Nanobody variants against a bacterial ABM domain-containing protein

The starting design was a 118-residue nanobody that sat with all three CDR loops against a mostly helical face of a bacterial ABM domain-containing protein. All structures and binding effects described here were inferred by computation, and none was observed in an experiment.

Target sequence: MIGVFVTFRYRDNFDERAVRKIADTARSKFEGMPGLRSKAFTLNPVKREATNFYVWESEDAAKAFFTDEVLARVTDLYGVRPSVEFVQIASLVENARR

Starting design: EVQLVESGGGLVQPGGSLTLSCAASGFSISTYMMAWYRQAPGKKRELVAAIAISGYANYMDSVKGRFTISRDNAKNSVYLQMNSLRAEDTAVYYCARFDPDDIDDDSWGQGTLVTVSS

In silico complex, binder last:
């Protein structure tokens, strides 16, 4: 499994309400996405950052998704260019809901 | 205007095959991930298959090995080859582009109905 951090770092132009709206409206586009195990849309108002964390089933699936075209589109959507960091997931614990 | 028009649905027996087509106009598919969704009566719409710009394809588990998504950028078209069809594959099938920049796009085409029945 491969993790991906996509971090949007703002300066004076951080708009928390806009970032939350992006997360709310975009979530359905990722529901059931083949090759994607989970995605968390996160924000840190103190640091003025939004970080989306993805868990992909394979490196091939992750790299196929994060093209220059996709990054350009998310840059337009968020208003800042993100950094993208791929990480190997050494262990993942998911607790079953009861 | 952006349009995606699905075709190729019909009535087919279990174990049969169909090829669905999706014709795009108003944009080039060459710069988008494309996907097929389906919605059965009374169920949520679910993503069936997705194909990256590179041609790398992913499938939901229940269709893996039976369905093949493909793209033809020259014809601005996406296809879904469906083999070994089962009753649970009965649904309206929709083509869509994946665009994270398009947060307002809830517009779906009419879709194409696939009925798997003896």
């Amino acid at each position: 499994m491969i993790g991906v951090f996509v971090t949007f770092r703002y300066r004076d132009n951080f708009d928390e309400r806009a970032v939350r709206k992006i997360a709310d409206t975009a979530r359905s586009k990722f529901e059931g996405m083949p090759g994607l195990r989970s995605k968390a849309f996160t924000l840190n108002p103190v640091k003025r950052e939004a970080t989306n964390f993805y868990v992909w089933e394979s490196e091939d699936a992750a790299k196929a998704f994060f093209t220059d075209e996709v990054l350009a589109r998310v840059t337009d959507l968020y208003g800042v260019r993100p950094s993208v960091e791929f990480v190997q997931i050494a262990s993942l614990v998911e607790n079953a809901r009861r | 205007e952006v349009q995606l028009v699905e075709s190729g649905g019909g009535l087919v027996q279990p174990g049969g095959s169909l090829t669905l087509s999706c014709a795009a106009s108003g944009f080039s598919i060459s710069t988008y991930m494309m996907a097929w969704y389906r919605q059965a009566p009374g169920k949520k719409r679910e993503l069936v298959a997705a194909i990256a710009i590179s041609g790398y394809a992913n499938y939901m588990d229940s269709v893996k090995g039976r369905f093949t998504i493909s793209r033809d950028n020259a014809k601005n078209s996406v296809y879904l080859q469906m083999n070994s069809l089962r009753a649970e594959d009965t649904a309206v099938y929709y083509c869509a582009r994946f665009d994270p920049d398009d947060i307002d796009d809830d517009s779906w085409g009419q879709g194409t109905l696939v009925t798997v029945s003896s």

Residues are numbered sequentially along each chain, with no antibody scheme. In the binder's CDR3, F98 lay against target K29, F30, M33 and F65, while P100, D101 and I103 met target V74, R73 and L77, respectively. In CDR1, T31 and Y32 both reached target R73, and the binder's own M33 touched target F65. In CDR2, A52, I53 and Y56 lined the target between D60 and E69, and N58 shared target P34 with framework residue L47.

1. The first candidate carried D101L, in CDR3. The aspartate had rested against target R73, close to the like charge of target D76. The candidate underperformed the starting design in silico. It could not be placed on the target with confidence, so no contacts explain the loss, but removing the possible repulsion with a hydrophobic side chain was apparently not enough to help.

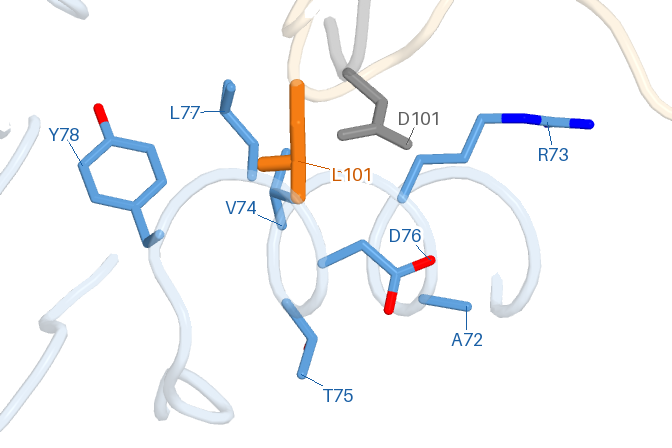
D101L laid onto the earlier design's pose, with the old side chain gray, the new one orange and target residues, including R73, D76 and L77, blue. The close-ups each come from a single predicted structure, whose polar contacts are dashed; the text goes by what most predictions agree on, which may be fewer bonds.

2. D101I replaced the same aspartate, beside target R73 and D76, with a β-branched hydrophobic residue. By the model, this candidate was less likely to bind than the start. Its pose was also uncertain. Together with the leucine result, this suggested that an aliphatic side chain was a poor match for a position flanked by charged target residues.

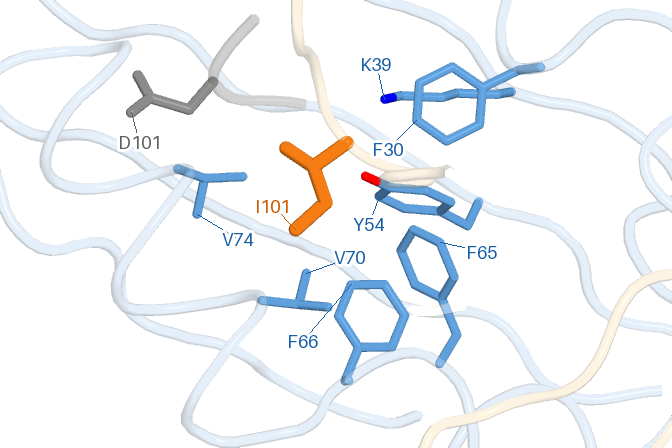
D101I laid onto the earlier design's pose, with target residues including F30, F65, V70 and V74.

3. T31W+D101M changed CDR1 and CDR3 together. T31 had touched target E69 and made two hydrogen bonds to target R73, the residue that D101 also leaned on. The pair was expected to reduce affinity, and the start remained the running best. No reliable pose emerged. Losing the threonine hydroxyl, adding a bulky ring or again making position 101 nonpolar could each have contributed.

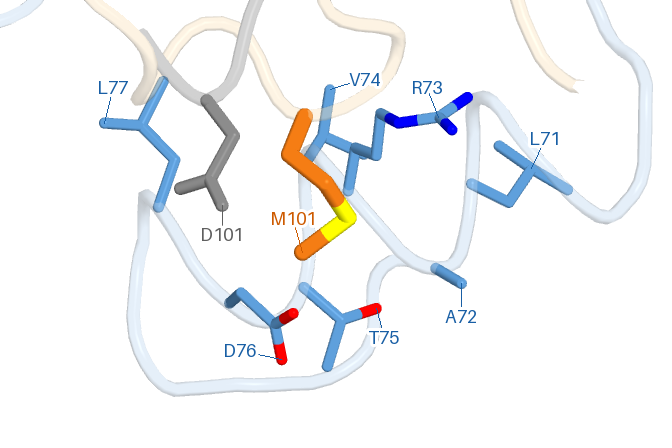
D101M laid onto the earlier design's pose, with target residues L71 through L77.

4. F98W enlarged the CDR3 aromatic residue that lay among target K29, F30, M33 and F65. The candidate outperformed the start by a wide margin in silico and became the running best. Tryptophan kept all four contacts and added a hydrogen bond to the backbone of target K29, although binder I103 lost touch with target L77. The indole probably suited this site because it offers both a broader nonpolar face and an NH donor, which phenylalanine lacks.

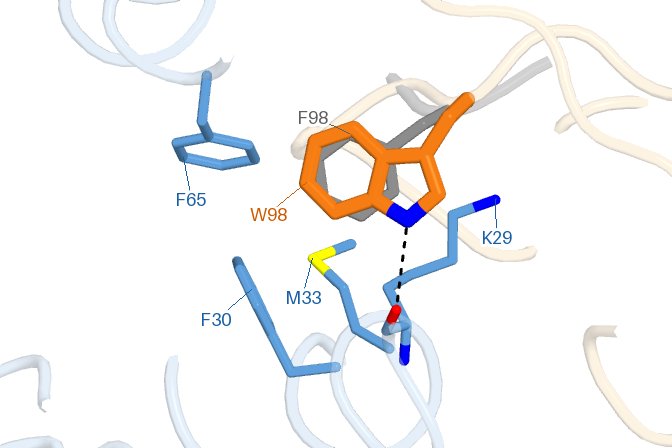
F98W with target K29, F30, M33 and F65.

5. With W98 carried forward, D99R reversed the charge of the next CDR3 residue, which in the running best only grazed target K29 and R73. The mutation was expected to reduce affinity sharply. The arginine lay against target R73, bringing two positive charges together. Binder D101 gained a salt bridge to R73, but binder T31 lost its hydrogen bonds to that residue and its contact with target E69. Repulsion probably disturbed the arrangement around R73.

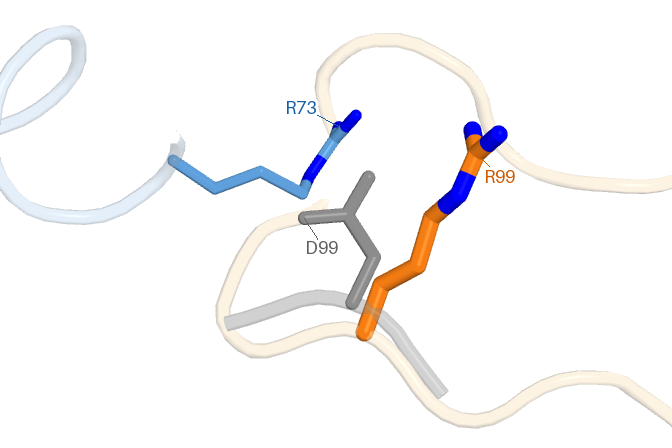
D99R with target R73.

6. I53G+Y59W altered two CDR2 positions. I53 had sat against target T67 and E69, whereas Y59 had only brushed target P34. The model made this candidate far less likely to bind than the running best. Glycine held no lasting contact, and tryptophan stayed as marginal as tyrosine. Binder T31 lost its hold on target E69 and R73, while binder Y32 picked up E69. Removing the isoleucine side chain was a plausible cause, though neither mutation was tested alone.

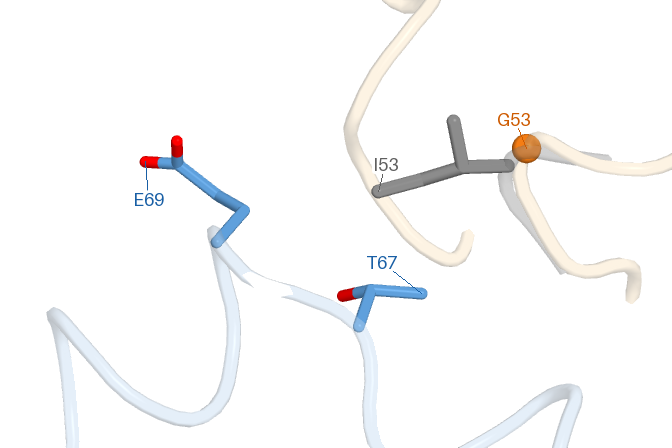
I53G with target T67 and E69.

7. Y32E put an acid in place of the CDR1 tyrosine that lay against target R73. It underperformed the running best badly in silico. Glutamate can pair with arginine in principle, but there was no dependable pose to show such a pairing. The tyrosine ring may have given R73 a flat surface that a flexible, charged side chain could not replace.

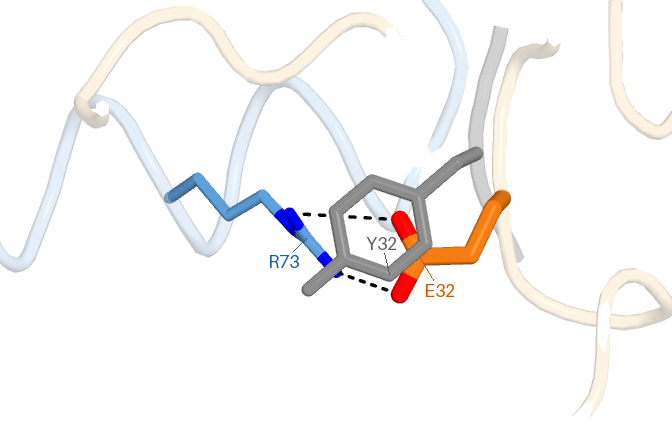
Y32E with target R73.

8. Y59R introduced a positive charge in CDR2, where the tyrosine had made only glancing contact with target P34. Predicted affinity was reduced. Arginine touched P34 just as lightly, and elsewhere binder P100 lost its contact with target R73. The local contacts did not explain the result.

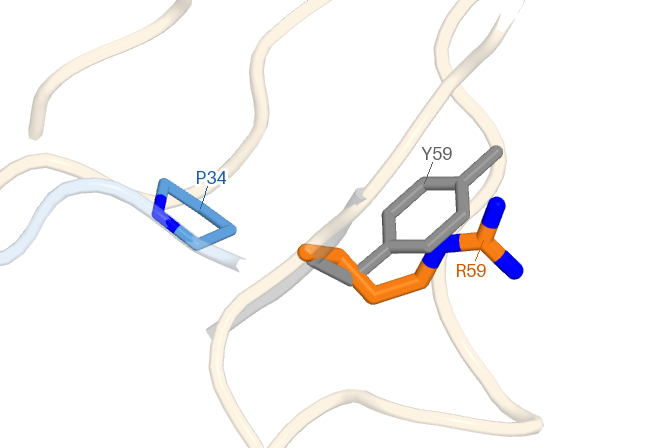
Y59R with target P34.

9. M33P+N58L replaced the CDR1 methionine that touched target F65 and the CDR2 asparagine that touched target P34. This candidate underperformed the running best in silico. Proline met target F65 and V70, and leucine reached target P34, W56, A61 and F65. However, the pose shifted, and binder W98 lost both its hydrogen bond and its packing with target K29. The added hydrophobic contacts may not have made up for that loss, which could not be assigned to either mutation.

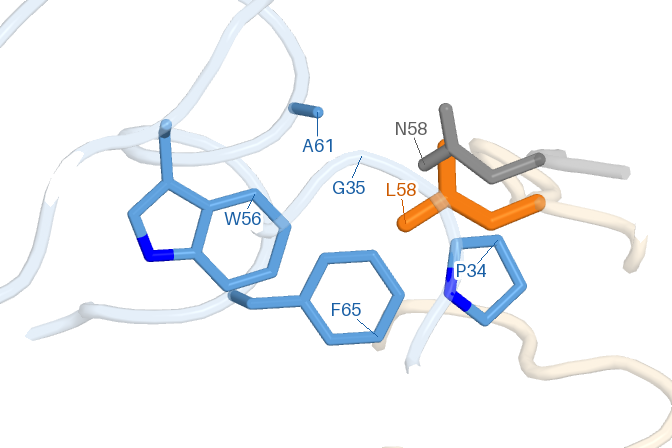
N58L with target P34, G35, W56, A61 and F65.

10. M33L made a conservative exchange at the same CDR1 position next to target F65. By the model, binding became less likely. Leucine scarcely reached F65, although binder D102 gained a backbone hydrogen bond to target K29. The longer, unbranched methionine probably spanned the gap to the target more easily.

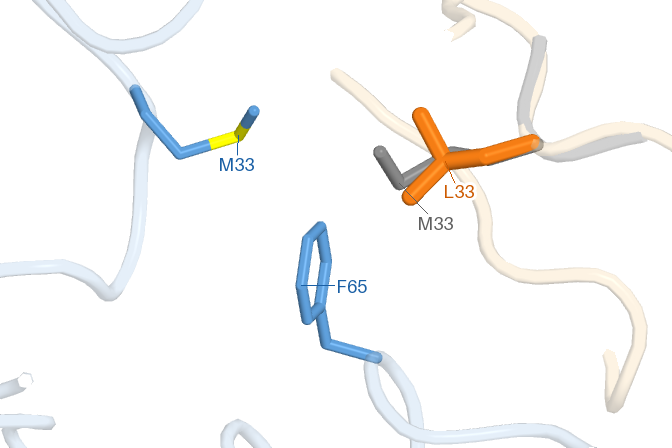
Binder M33L with target M33 and F65.

11. P100F placed a large aromatic ring in CDR3, where proline had nestled against target R73 and V74. It was expected to reduce affinity greatly, leaving the F98W design as the running best. The complex could not be modelled with confidence. Proline may have held the loop in shape near W98, or the space may have been too small for phenylalanine.

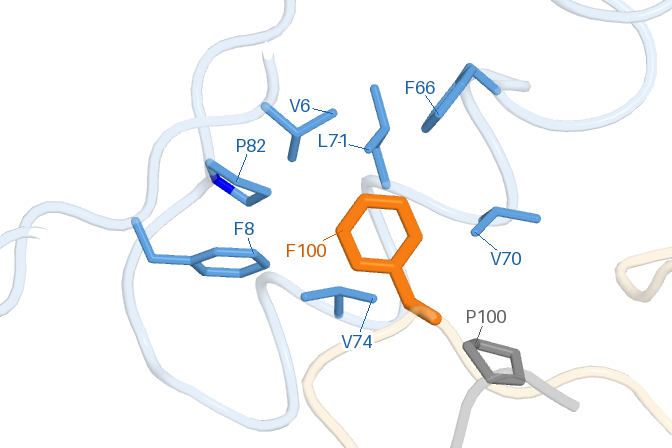
P100F with target residues including F66, V70, L71 and V74.

12. D101S put a small, neutral, polar residue in place of the CDR3 aspartate, which in the W98 background only skimmed target L77. The candidate outperformed the running best in silico and took its place. Serine settled against target R73 and L77, and binder D102 gained a backbone hydrogen bond to target K29, while binder I53 and P100 lost contact with target T67 and R73, respectively. Serine plausibly removed an acid from the vicinity of target D76 while staying compatible with polar surroundings. The hydrophobic replacements had been tested alongside F98, so the comparison with them was indirect.

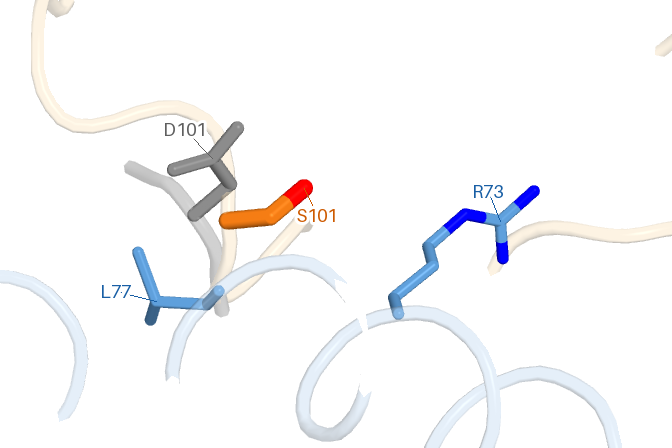
D101S with target R73 and L77.

13. S101H+I103N was built on the design carrying W98 and S101. In CDR3, the serine had touched target R73 and L77, and the isoleucine target T25. Predicted affinity was essentially unchanged, and neither mutation was kept. Histidine retained the serine's contacts and added a hydrogen bond to target D76, whereas asparagine left T25 and only grazed target K29. A gain at one position may have offset a loss at the other, or both may have been neutral.

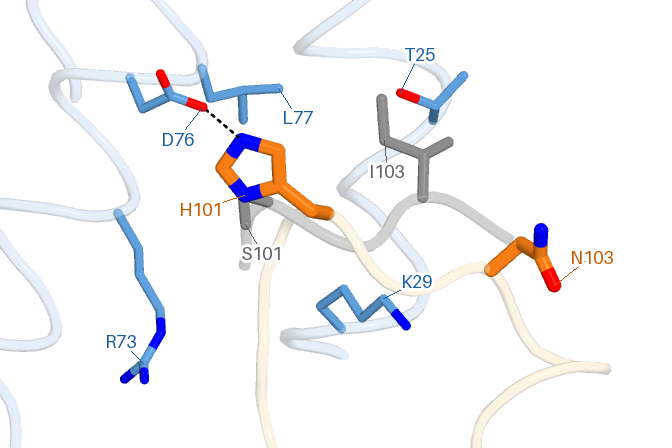
S101H+I103N with target T25, K29, R73, D76 and L77.

14. Y56K+D105K introduced two lysines. Y56 in CDR2 had covered target D60, A61 and A64, while D105 in CDR3 had no persistent target contact. The candidate was far less likely to bind than the running best, by the model, and its placement was unresolved. Any attraction between lysine and target D60 seemingly failed to compensate for the lost ring, although the charge reversal at position 105 could also have been responsible.

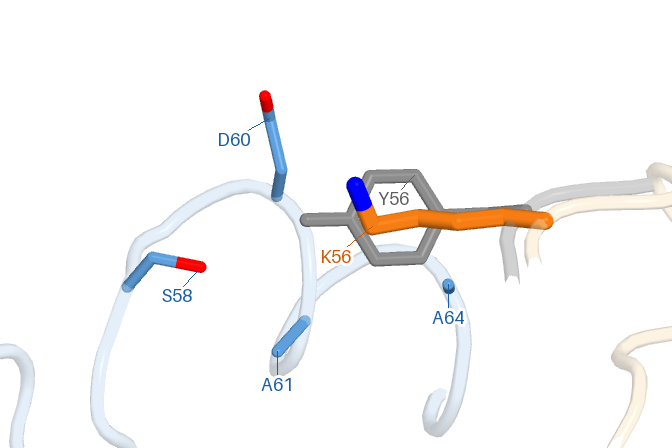
Y56K with target S58, D60, A61 and A64.

15. S54N+N58F changed two CDR2 residues, a serine that lightly touched target A64 and an asparagine that rested on target P34. The pair was expected to enhance affinity, and the candidate became the running best. N54 remained peripheral, but F58 extended across target P34, W56 and A61. Binder M33, I53 and P100 also gained contacts with target M33, T67 and V70, respectively. A ring covering this nonpolar patch seemed the likelier source of the gain, though this candidate alone could not separate the two mutations.

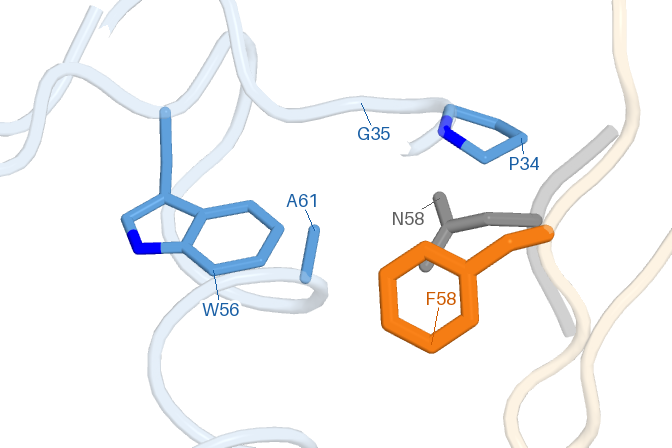
N58F with target P34, G35, W56 and A61.

16. With N54 and F58 carried forward, Y59F removed the hydroxyl from the CDR2 tyrosine at the edge of target P34. The candidate performed about as well as the running best in silico and was not adopted. Phenylalanine made the same faint contact. The hydroxyl appeared dispensable, and the earlier loss with arginine hinted that the ring, or the absence of charge, mattered more.

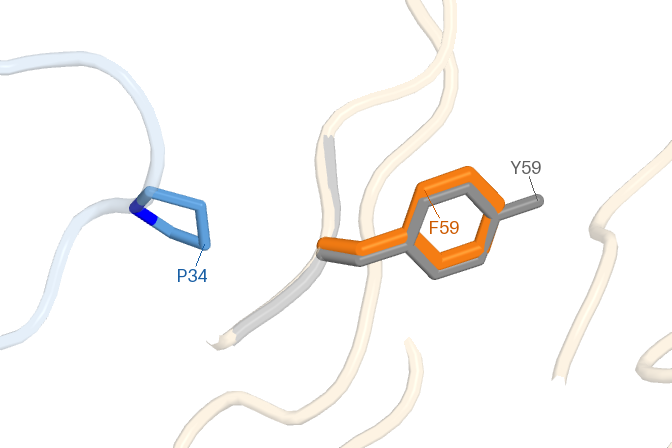
Y59F with target P34.

17. F58T exchanged the CDR2 ring lying across target P34, W56 and A61 for a small polar side chain. It was expected to reduce affinity. Threonine kept contact with P34 and formed a hydrogen bond to its backbone, but no longer reached W56 or A61. Binder M33 and P100 also lost their contacts with target M33 and V70. Because N54 was unchanged, this supported a contribution from phenylalanine itself, whose coverage seemed worth more than the hydrogen bond.

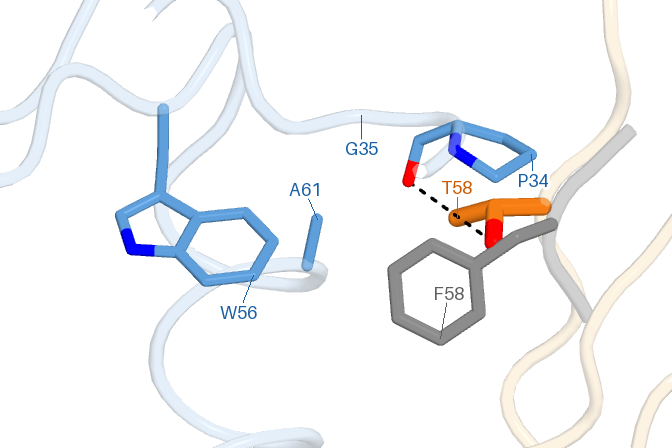
F58T with target P34, G35, W56 and A61.

18. F58I+Y59I replaced two adjacent CDR2 rings, the first spanning target P34, W56 and A61 and the second just brushing P34. The candidate fell far short of the running best in silico. I58 touched only P34, and I59 made no stable contact. Binder D99 lost a salt bridge to target R73, and binder P100 lost contact with target V70. Hydrophobicity alone seemed insufficient at position 58, though the mutation at 59 may have added to the loss.

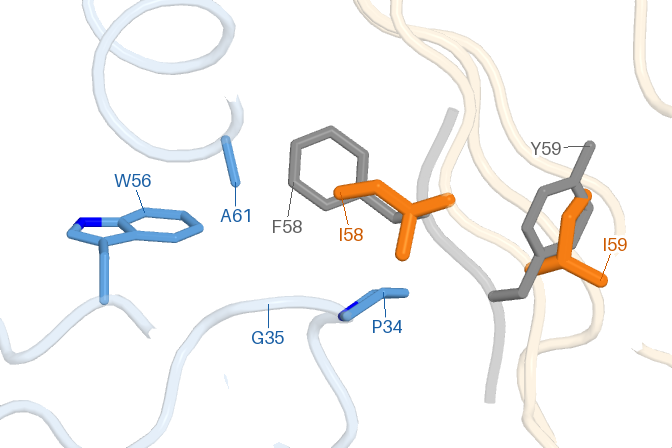
F58I+Y59I with target P34, G35, W56 and A61.

The best design overall was candidate 15, which carried S54N+N58F+F98W+D101S relative to the start. It far outperformed the starting design in silico, and its interface was predicted with confidence.

Final design: EVQLVESGGGLVQPGGSLTLSCAASGFSISTYMMAWYRQAPGKKRELVAAIAINGYAFYMDSVKGRFTISRDNAKNSVYLQMNSLRAEDTAVYYCARWDPSDIDDDSWGQGTLVTVSS

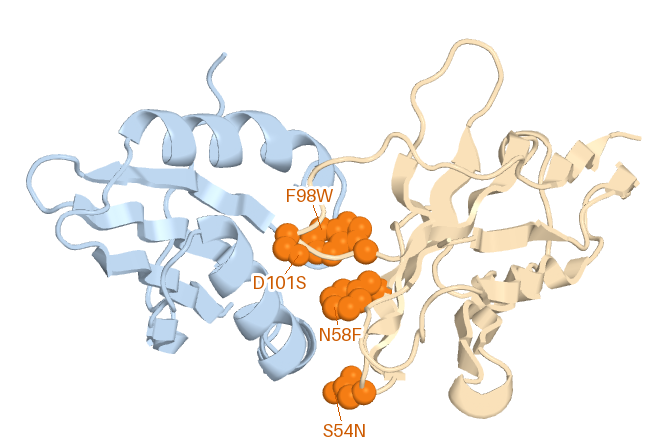
The whole final complex, with the target pale blue, the binder pale orange and the side chains that differ from the start shown as orange spheres.

The predictions favored a binder with aromatic side chains on two largely nonpolar patches of this target. The clearest preference was for tryptophan at binder position 98, covering target K29, F30, M33 and F65 and bonding to the K29 backbone. Phenylalanine at 58 was preferred over target P34, W56 and A61. Around these, the best design kept a long, flexible methionine at 33 and a compact proline at 100. It also kept I53 against target T67 and E69, and Y56 against target D60, A61 and A64, although the evidence for those two came only from paired mutations.

Near target R73, the predictions favored a hydrogen-bonding threonine at binder position 31, a tyrosine ring at 32, an aspartate at 99 for the salt bridge, and a neutral polar residue such as serine at 101. Position 59 accepted tyrosine or phenylalanine. They disfavored a positive charge at 99, an acid at 32, a bulky ring at 100, aliphatic residues at 101, and changes that gained contacts elsewhere while drawing binder W98 away from target K29.